The target is the KH-like domain of the GTPase Der from Stenotrophomonas maltophilia.

Target sequence: KTFTTSEVNKALEVAYETNPPPTIRGHVSKLRYVHPAGANPPTFIVHGTRLKELQESYKRYLENFFRKRFKLIGTPVSFIFREGT

Starting antibody Fv, numbered sequentially along each chain: VH: QVQLVQSGAEVKKPGASVKVSCKASGYTKYSYEIHWVRQAPGQGLEWMGYIDMDDDDTKYAQNFQDRVTMTRDTSISTAYMELSRLRSDDTAVYYCARSRSNTRPGGFAYWGQGTTVTVSS VL: DIVMSQSPSSLSASVGDRVTITCKSSQSLSDSEMDSSFLAWYQQKPGKSPKLLIYWADSLQSGVPDRFSGSGSGTDFTLTISSLQPEDFATYYCQQDGDGITFGQGTKLEIK

Backbone model:
């Protein structure tokens, strides 16, 4: 199965609006955009700033949200977080 | 709802500086960037740069790098754009704008009303 | 910088017409790692701030009538108004934000 960048970014937007990352030491991790990167397993690359401060619980929330939204229950999904511009 | 309200019109002479303010009001619990876009009479839109209202990070368009300074005062939710060494071709309407979403690019859904800056001798 | 070129520069149309406006980027807004088009469309009336219509090439902004639609990917993008209304006479701009931010030069839509 392949994913468009548009549909994965809409998923990221809904996930963020439902449960935004917590503020850590006065700063908020910014999840700028996401794109698909692989299929076995389905892999998503999230770009943003201050991503090394994301809690593992938040990373797991995103995985579960995408798994449910894209009907991937029972399938491992992989997220890669890239800090940058 | 988010509103961006800008300071009033300015008339300046060549060589002077202008500082335009942009006050955000409404619900703003998210981290956000304030972008500045100008429009000369009869011309299109030109992006000038942004300031991050959370951590004070800035990025300026190449054309403005040596003349623009963007700052903010978080206590009053206000961003500022200062343009120095004004020329007659800096005459324009200056807008502040904010993206539709705090987390990603997706177009500017919120715009200030614009501030007319006129540079003439 | 990515240059955005709009076509046509102006056009005249009647209420009820189907109108298309094209925007081309000097570089692909999609690449081998991204199938995304970070491309927005705006409407601007004289003396007013721009109004966001479309984001990510094809997503309709909240509160915008569904007669507006966007399409395209890579370097070629289209804004379509399916049945022109009197309030749609305005200037339209495209904008990329995949690498920096640049706007097209605008397309003026006038009543025939």

All structures and binding outcomes here are computed predictions, not measurements.

## Trial 1: Light 38

What does light F38M do in CDR-L1? Predicted binding is weaker, so the starting design remains the reference. Light Phe38 rests against target Tyr33, whereas the methionine variant cannot be placed confidently. A flexible chain may be a poor replacement for ring-to-ring contact.

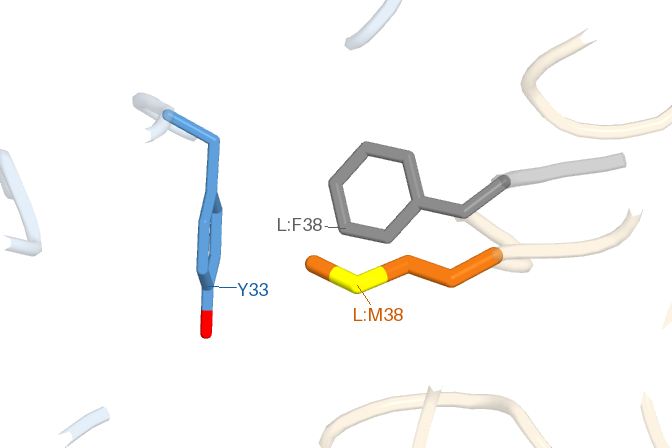
Light F38M beside target Tyr33, with the old side chain gray, the new one orange and target residues blue. Throughout, dashed lines are the polar contacts of just the one model drawn; the text follows the consensus of the predictions, so the two can differ.

## Trial 2: Heavy 52, light 36

How does heavy D52Q + light S36Y fare? The calculation disfavors it. In the reference, heavy Asp52 forms a salt bridge with target Lys30, and light Ser36 touches target Thr5. The variant has no reliable pose, and either lost charge or added bulk could be responsible.

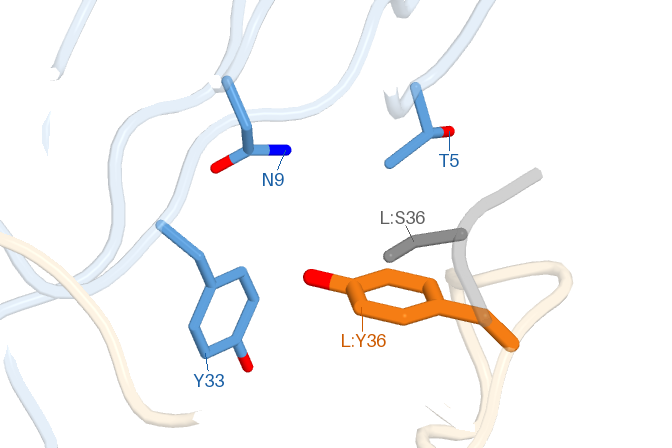
Light S36Y with target Thr5, Asn9 and Tyr33.

## Trial 3: Heavy 105, light 59

What follows from heavy P105M + light S59E? A predicted gain, making this the reference. In CDR-L2, light Ser59 only grazes target Ser6 and Lys10, while glutamate hydrogen-bonds to the first and forms a salt bridge with the second. Heavy 105 makes faint contacts before and after, though neither substitution is tested alone.

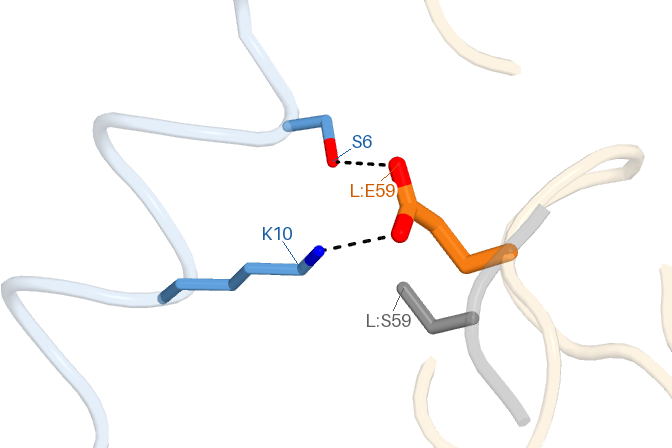
Light S59E with target Ser6 and Lys10.

## Trial 4: Heavy 104, light 36

Where does heavy R104G + light S36M rank? It is favored by the calculation and carried forward. In CDR-H3, glycine gives up the arginine's contact with target Tyr33 and backbone hydrogen bond to target Arg32, but heavy Thr103 now bonds to Arg32. Light Met36 keeps the serine's contact with target Thr5 and also reaches Asn9. Either loop flexibility or the longer side chain may help.

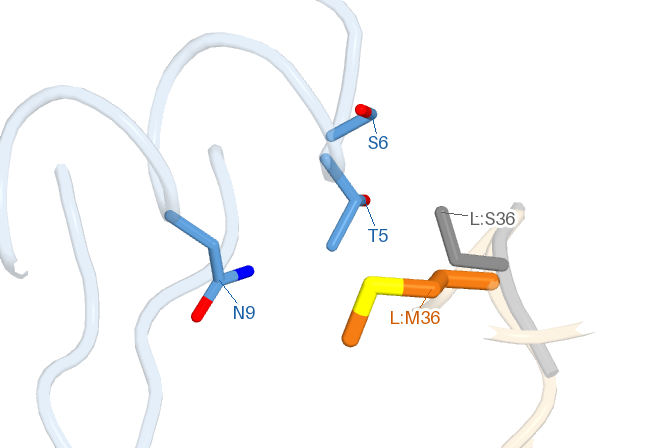
Light S36M with target Thr5, Ser6 and Asn9.

## Trial 5: Heavy 54 and 100

What if heavy D54S + R100L removes two charges? Predicted binding is far weaker. Heavy Asp54 lies against target Val28 in the reference, and heavy Arg100 pairs with target Glu13. Leucine cannot form that salt bridge, a plausible cost, but the variant's placement is uncertain and serine may contribute.

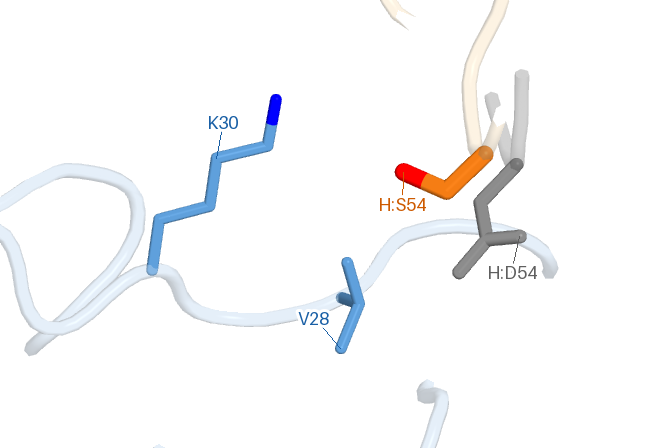
Heavy D54S with target Val28 and Lys30.

## Trial 6: Heavy 54 and 57

And heavy D54L + D57N, both in CDR-H2? This is expected to be a stronger binder and becomes the reference. Leucine keeps the contact with target Val28, and plausibly suits that nonpolar neighbor better than a carboxylate. Heavy 57 goes from no steady contact to brushing target Arg50, so it may share the credit.

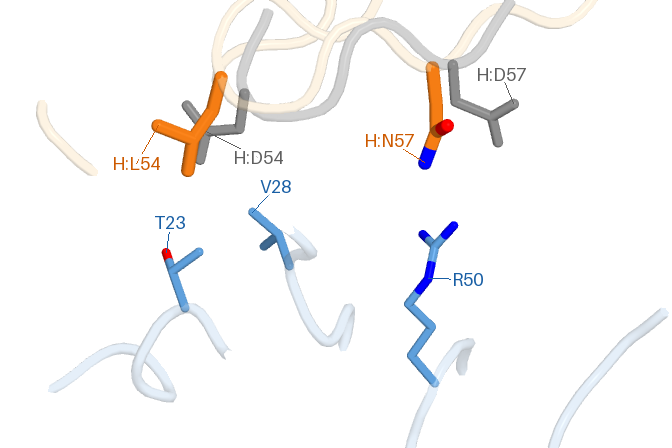
Heavy D54L + D57N with target Thr23, Val28 and Arg50.

## Trial 7: Light 36 and 59

What comes of light M36T + E59R? A large predicted loss, with no dependable pose. Threonine shortens the side chain that meets target Thr5 and Asn9. Arginine puts a positive charge where glutamate pairs with target Lys10, so repulsion may compound lost packing.

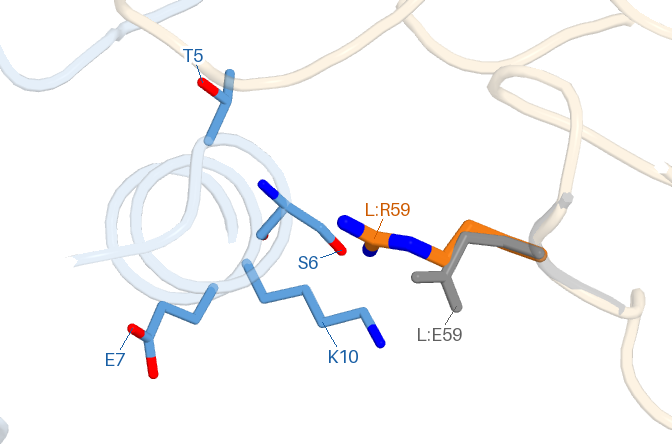
Light E59R, laid onto the reference pose, with target Thr5, Ser6, Glu7 and Lys10.

## Trial 8: Light 56

How does light W56R compare with the reference? It is expected to be a weaker binder. This CDR-L2 tryptophan spreads across Ser6, Asn9, Lys10 and Glu13 on the target helix. Arginine keeps Asn9 and forms a salt bridge with Glu13, which apparently does not repay the loss of the broad ring.

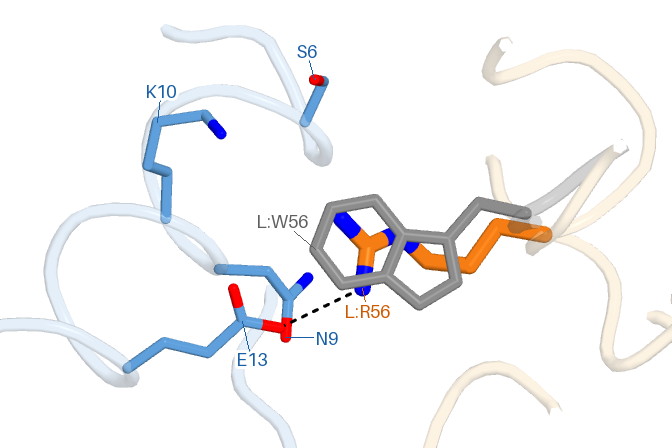
Light W56R with target Ser6, Asn9, Lys10 and Glu13.

## Trial 9: Heavy 33 and 54

What does heavy E33D + L54N bring? The calculation strongly disfavors it. In CDR-H1, aspartate retains the glutamate's salt bridges to target Lys30 and Arg32. Asparagine only skims target Gly26 and Val28, and heavy Asp55 loses its hydrogen bond to the Val28 backbone. This suggests looser CDR-H2 packing, although the shorter acid could also matter.

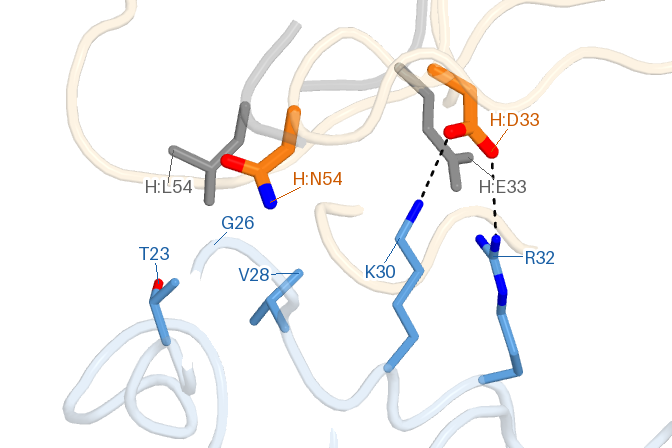
Heavy E33D + L54N with target Thr23, Gly26, Val28, Lys30 and Arg32.

## Trial 10: Heavy 104, light 38

What happens when heavy G104W + light F38Y enlarges two residues? Predicted binding is much weaker, and the complex cannot be modelled with confidence. Heavy Gly104 lightly touches target Arg32 in the reference, while light Phe38 meets neighboring Tyr33. The indole or the extra hydroxyl may crowd this strand.

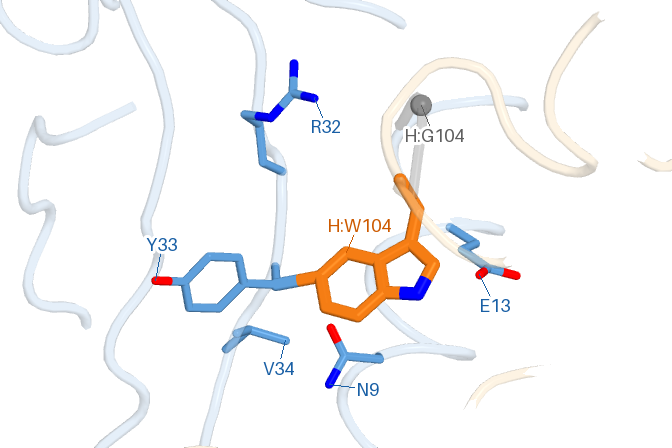
Heavy G104W with target Asn9, Glu13, Arg32, Tyr33 and Val34.

## Trial 11: Heavy 55, light 38

Which way does heavy D55E + light F38R go? It gives a predicted loss. Glutamate preserves the aspartate's contacts with target Val28 and Arg50. Light Arg38 loses the ring's contact with target Tyr33 and finds no steady partner, making it the likelier cause.

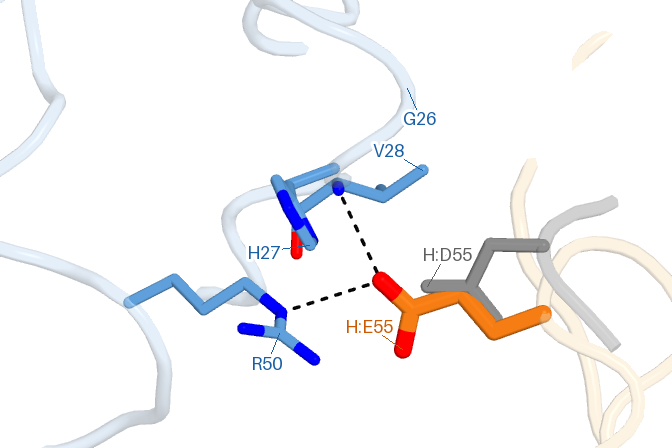
Heavy D55E with target Gly26, His27, Val28 and Arg50.

## Trial 12: Heavy 30, light 38

What about heavy Y30H + light F38I? The pair is disfavored by the calculation. In CDR-H1, tyrosine hardly reaches target Glu17, whereas histidine hydrogen-bonds to the backbone of Tyr16 and Glu17 and touches Pro20. Light Ile38, however, loses target Tyr33, and other contacts slip. Those losses seem to outweigh the additions.

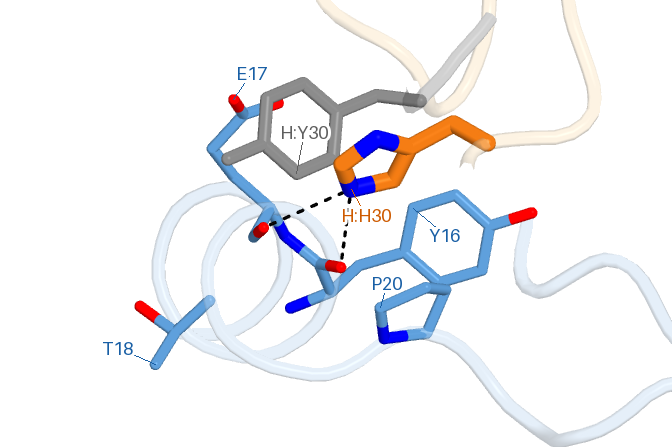
Heavy Y30H with target Tyr16, Glu17, Thr18 and Pro20.

## Trial 13: Heavy 30

What if heavy Y30G removes that side chain? Predicted binding is stronger, and this becomes the reference. A faint contact with target Glu17 gives way to one with Pro20. Heavy Leu54 gains target Thr23, while heavy Ser101 loses its hydrogen bond to target Glu13 and heavy Thr103 leaves target Tyr16. These contacts do not clearly explain the gain.

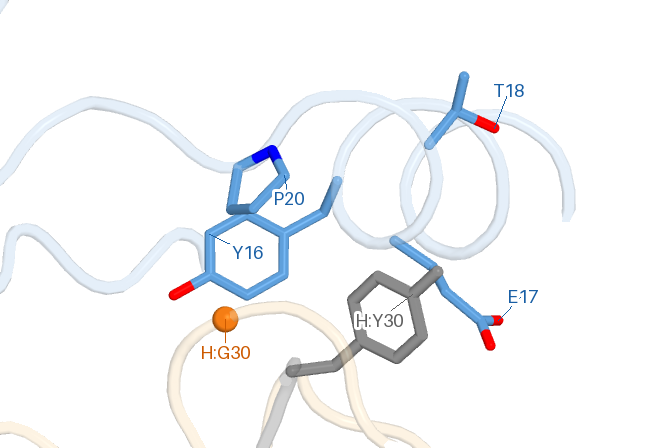
Heavy Y30G with target Tyr16, Glu17, Thr18 and Pro20.

## Trial 14: Heavy 54, light 35

How does heavy L54V + light D35Q turn out? It is expected to be a much weaker binder. Valine keeps target Val28 but loses Thr23, and in CDR-L1 glutamine loses the aspartate's hydrogen bond to target Thr5. Side-chain length may matter at either site.

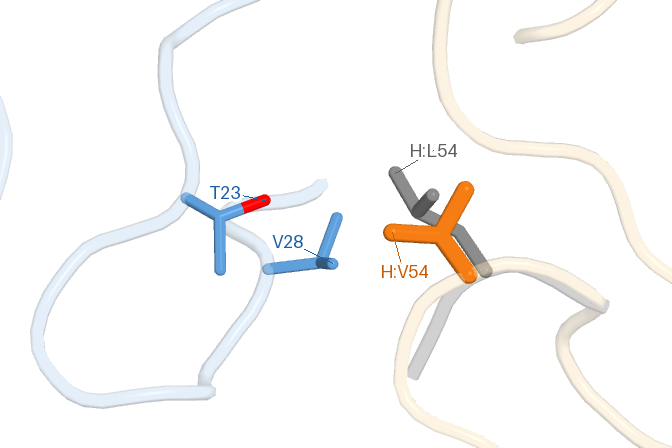
Heavy L54V with target Thr23 and Val28.

## Trial 15: Heavy 103

What does heavy T103F do in CDR-H3? It causes a large predicted loss. Threonine sits among target Glu13, Leu31 and Arg32, with a backbone hydrogen bond to Arg32. Phenylalanine adds target Leu12 and Tyr16 but loses Arg32, while heavy Ser31 and Asn102 lose hydrogen bonds to target Lys30. Its bulk probably disturbs this polar network.

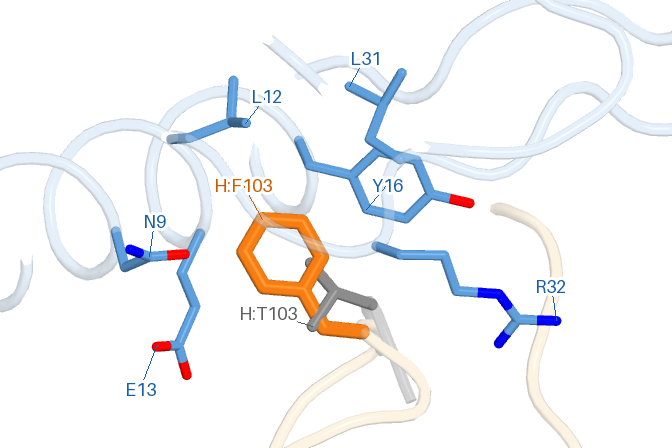
Heavy T103F with target Asn9, Leu12, Glu13, Tyr16, Leu31 and Arg32.

## Trial 16: Heavy 33, light 56

Where does heavy E33Y + light W56T land? Far below the reference in predicted binding. Tyrosine forfeits the salt bridges to target Lys30 and Arg32, and threonine keeps none of the tryptophan's steady helix contacts. A new salt bridge from heavy Asp55 to target Lys30 apparently cannot compensate.

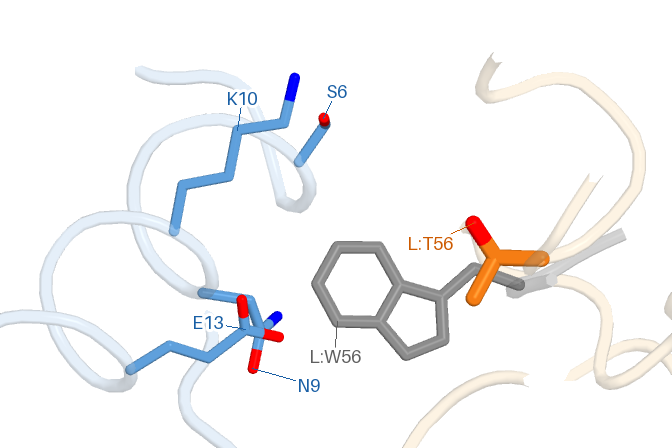
Light W56T with target Ser6, Asn9, Lys10 and Glu13.

## Trial 17: Heavy 33, light 55

And with another partner, in heavy E33Y + light Y55Q? The calculation strongly disfavors this too, leaving the pose uncertain. Light Tyr55, a framework residue, only grazes target Lys10, so suspicion falls mainly on removing the acid that pairs with target Lys30 and Arg32.

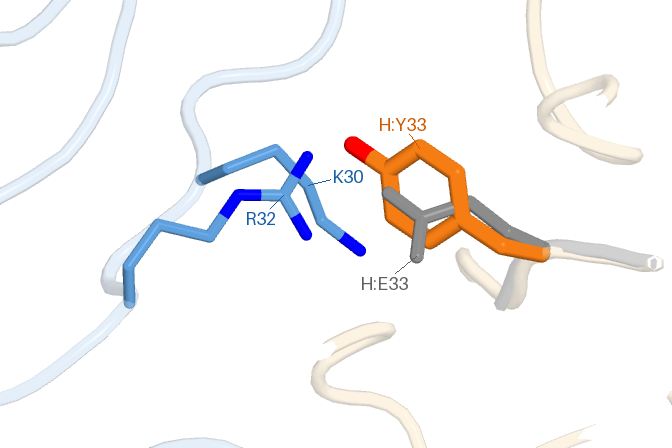
Heavy E33Y, laid onto the reference pose, with target Lys30 and Arg32.

## Trial 18: Heavy 55, light 59

What results when heavy D55A + light E59N removes two acids? Predicted binding is about the same, and the reference stays. Alanine still touches target His27 and Val28 but loses the hydrogen bond to the Val28 backbone. Asparagine loses the bonds to target Ser6 and Lys10. New contacts, including a hydrogen bond from heavy Tyr50 to target Arg32, may offset this.

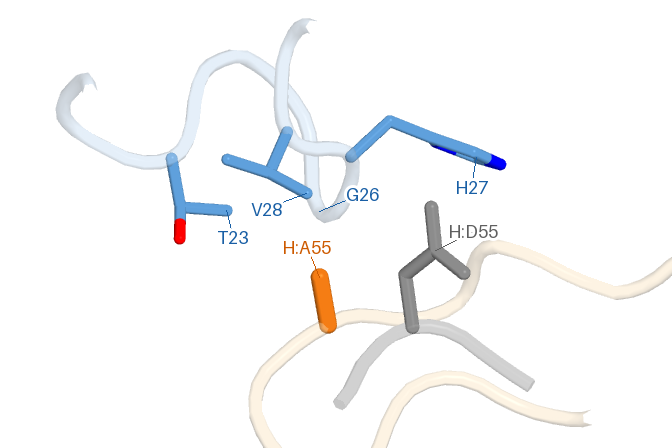
Heavy D55A with target Thr23, Gly26, His27 and Val28.

## What the target wants

The best design is that of trial 13, carrying heavy Y30G + D54L + D57N + R104G + P105M and light S36M + S59E. It is expected to be a far stronger binder than the start.

Final sequence: VH: QVQLVQSGAEVKKPGASVKVSCKASGYTKGSYEIHWVRQAPGQGLEWMGYIDMLDDNTKYAQNFQDRVTMTRDTSISTAYMELSRLRSDDTAVYYCARSRSNTGMGGFAYWGQGTTVTVSS VL: DIVMSQSPSSLSASVGDRVTITCKSSQSLSDSEMDMSFLAWYQQKPGKSPKLLIYWADELQSGVPDRFSGSGSGTDFTLTISSLQPEDFATYYCQQDGDGITFGQGTKLEIK

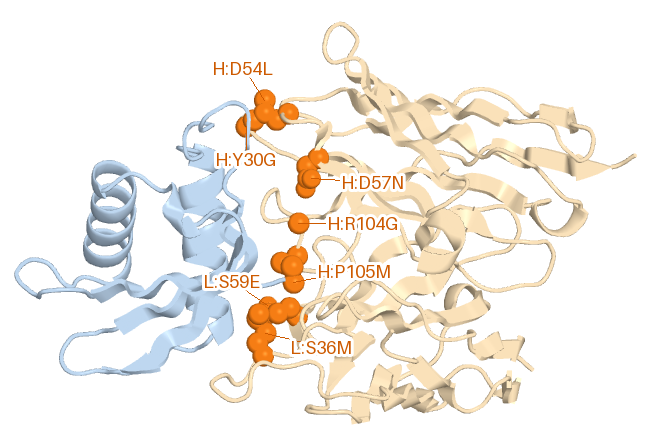
The final complex, with the target pale blue, the binder pale orange and side chains that differ from the start as orange spheres.

Single substitutions give the clearest lessons. The predictions favor aromatic light Phe38 against target Tyr33, broad light Trp56 across the target helix, compact heavy Thr103 beside target Leu31 and Arg32, and glycine over tyrosine at heavy 30.

Paired substitutions suggest, less certainly, a preference for complementary charges: heavy Glu33 and Asp52 at the target's basic Lys30 and Arg32 patch, and heavy Arg100 at target Glu13. The favored designs also place nonpolar heavy Leu54 against target Thr23 and Val28, with light Asp35 and Met36 at target Thr5. Light Glu59 suits target Lys10, although it and heavy Asp55 can be replaced together with little predicted change.

The predictions disfavor variants that put bulky rings at heavy 103 or 104, replace the rings at light 38 or 56, neutralize heavy 33, 52 or 100, or set a positive charge opposite target Lys10.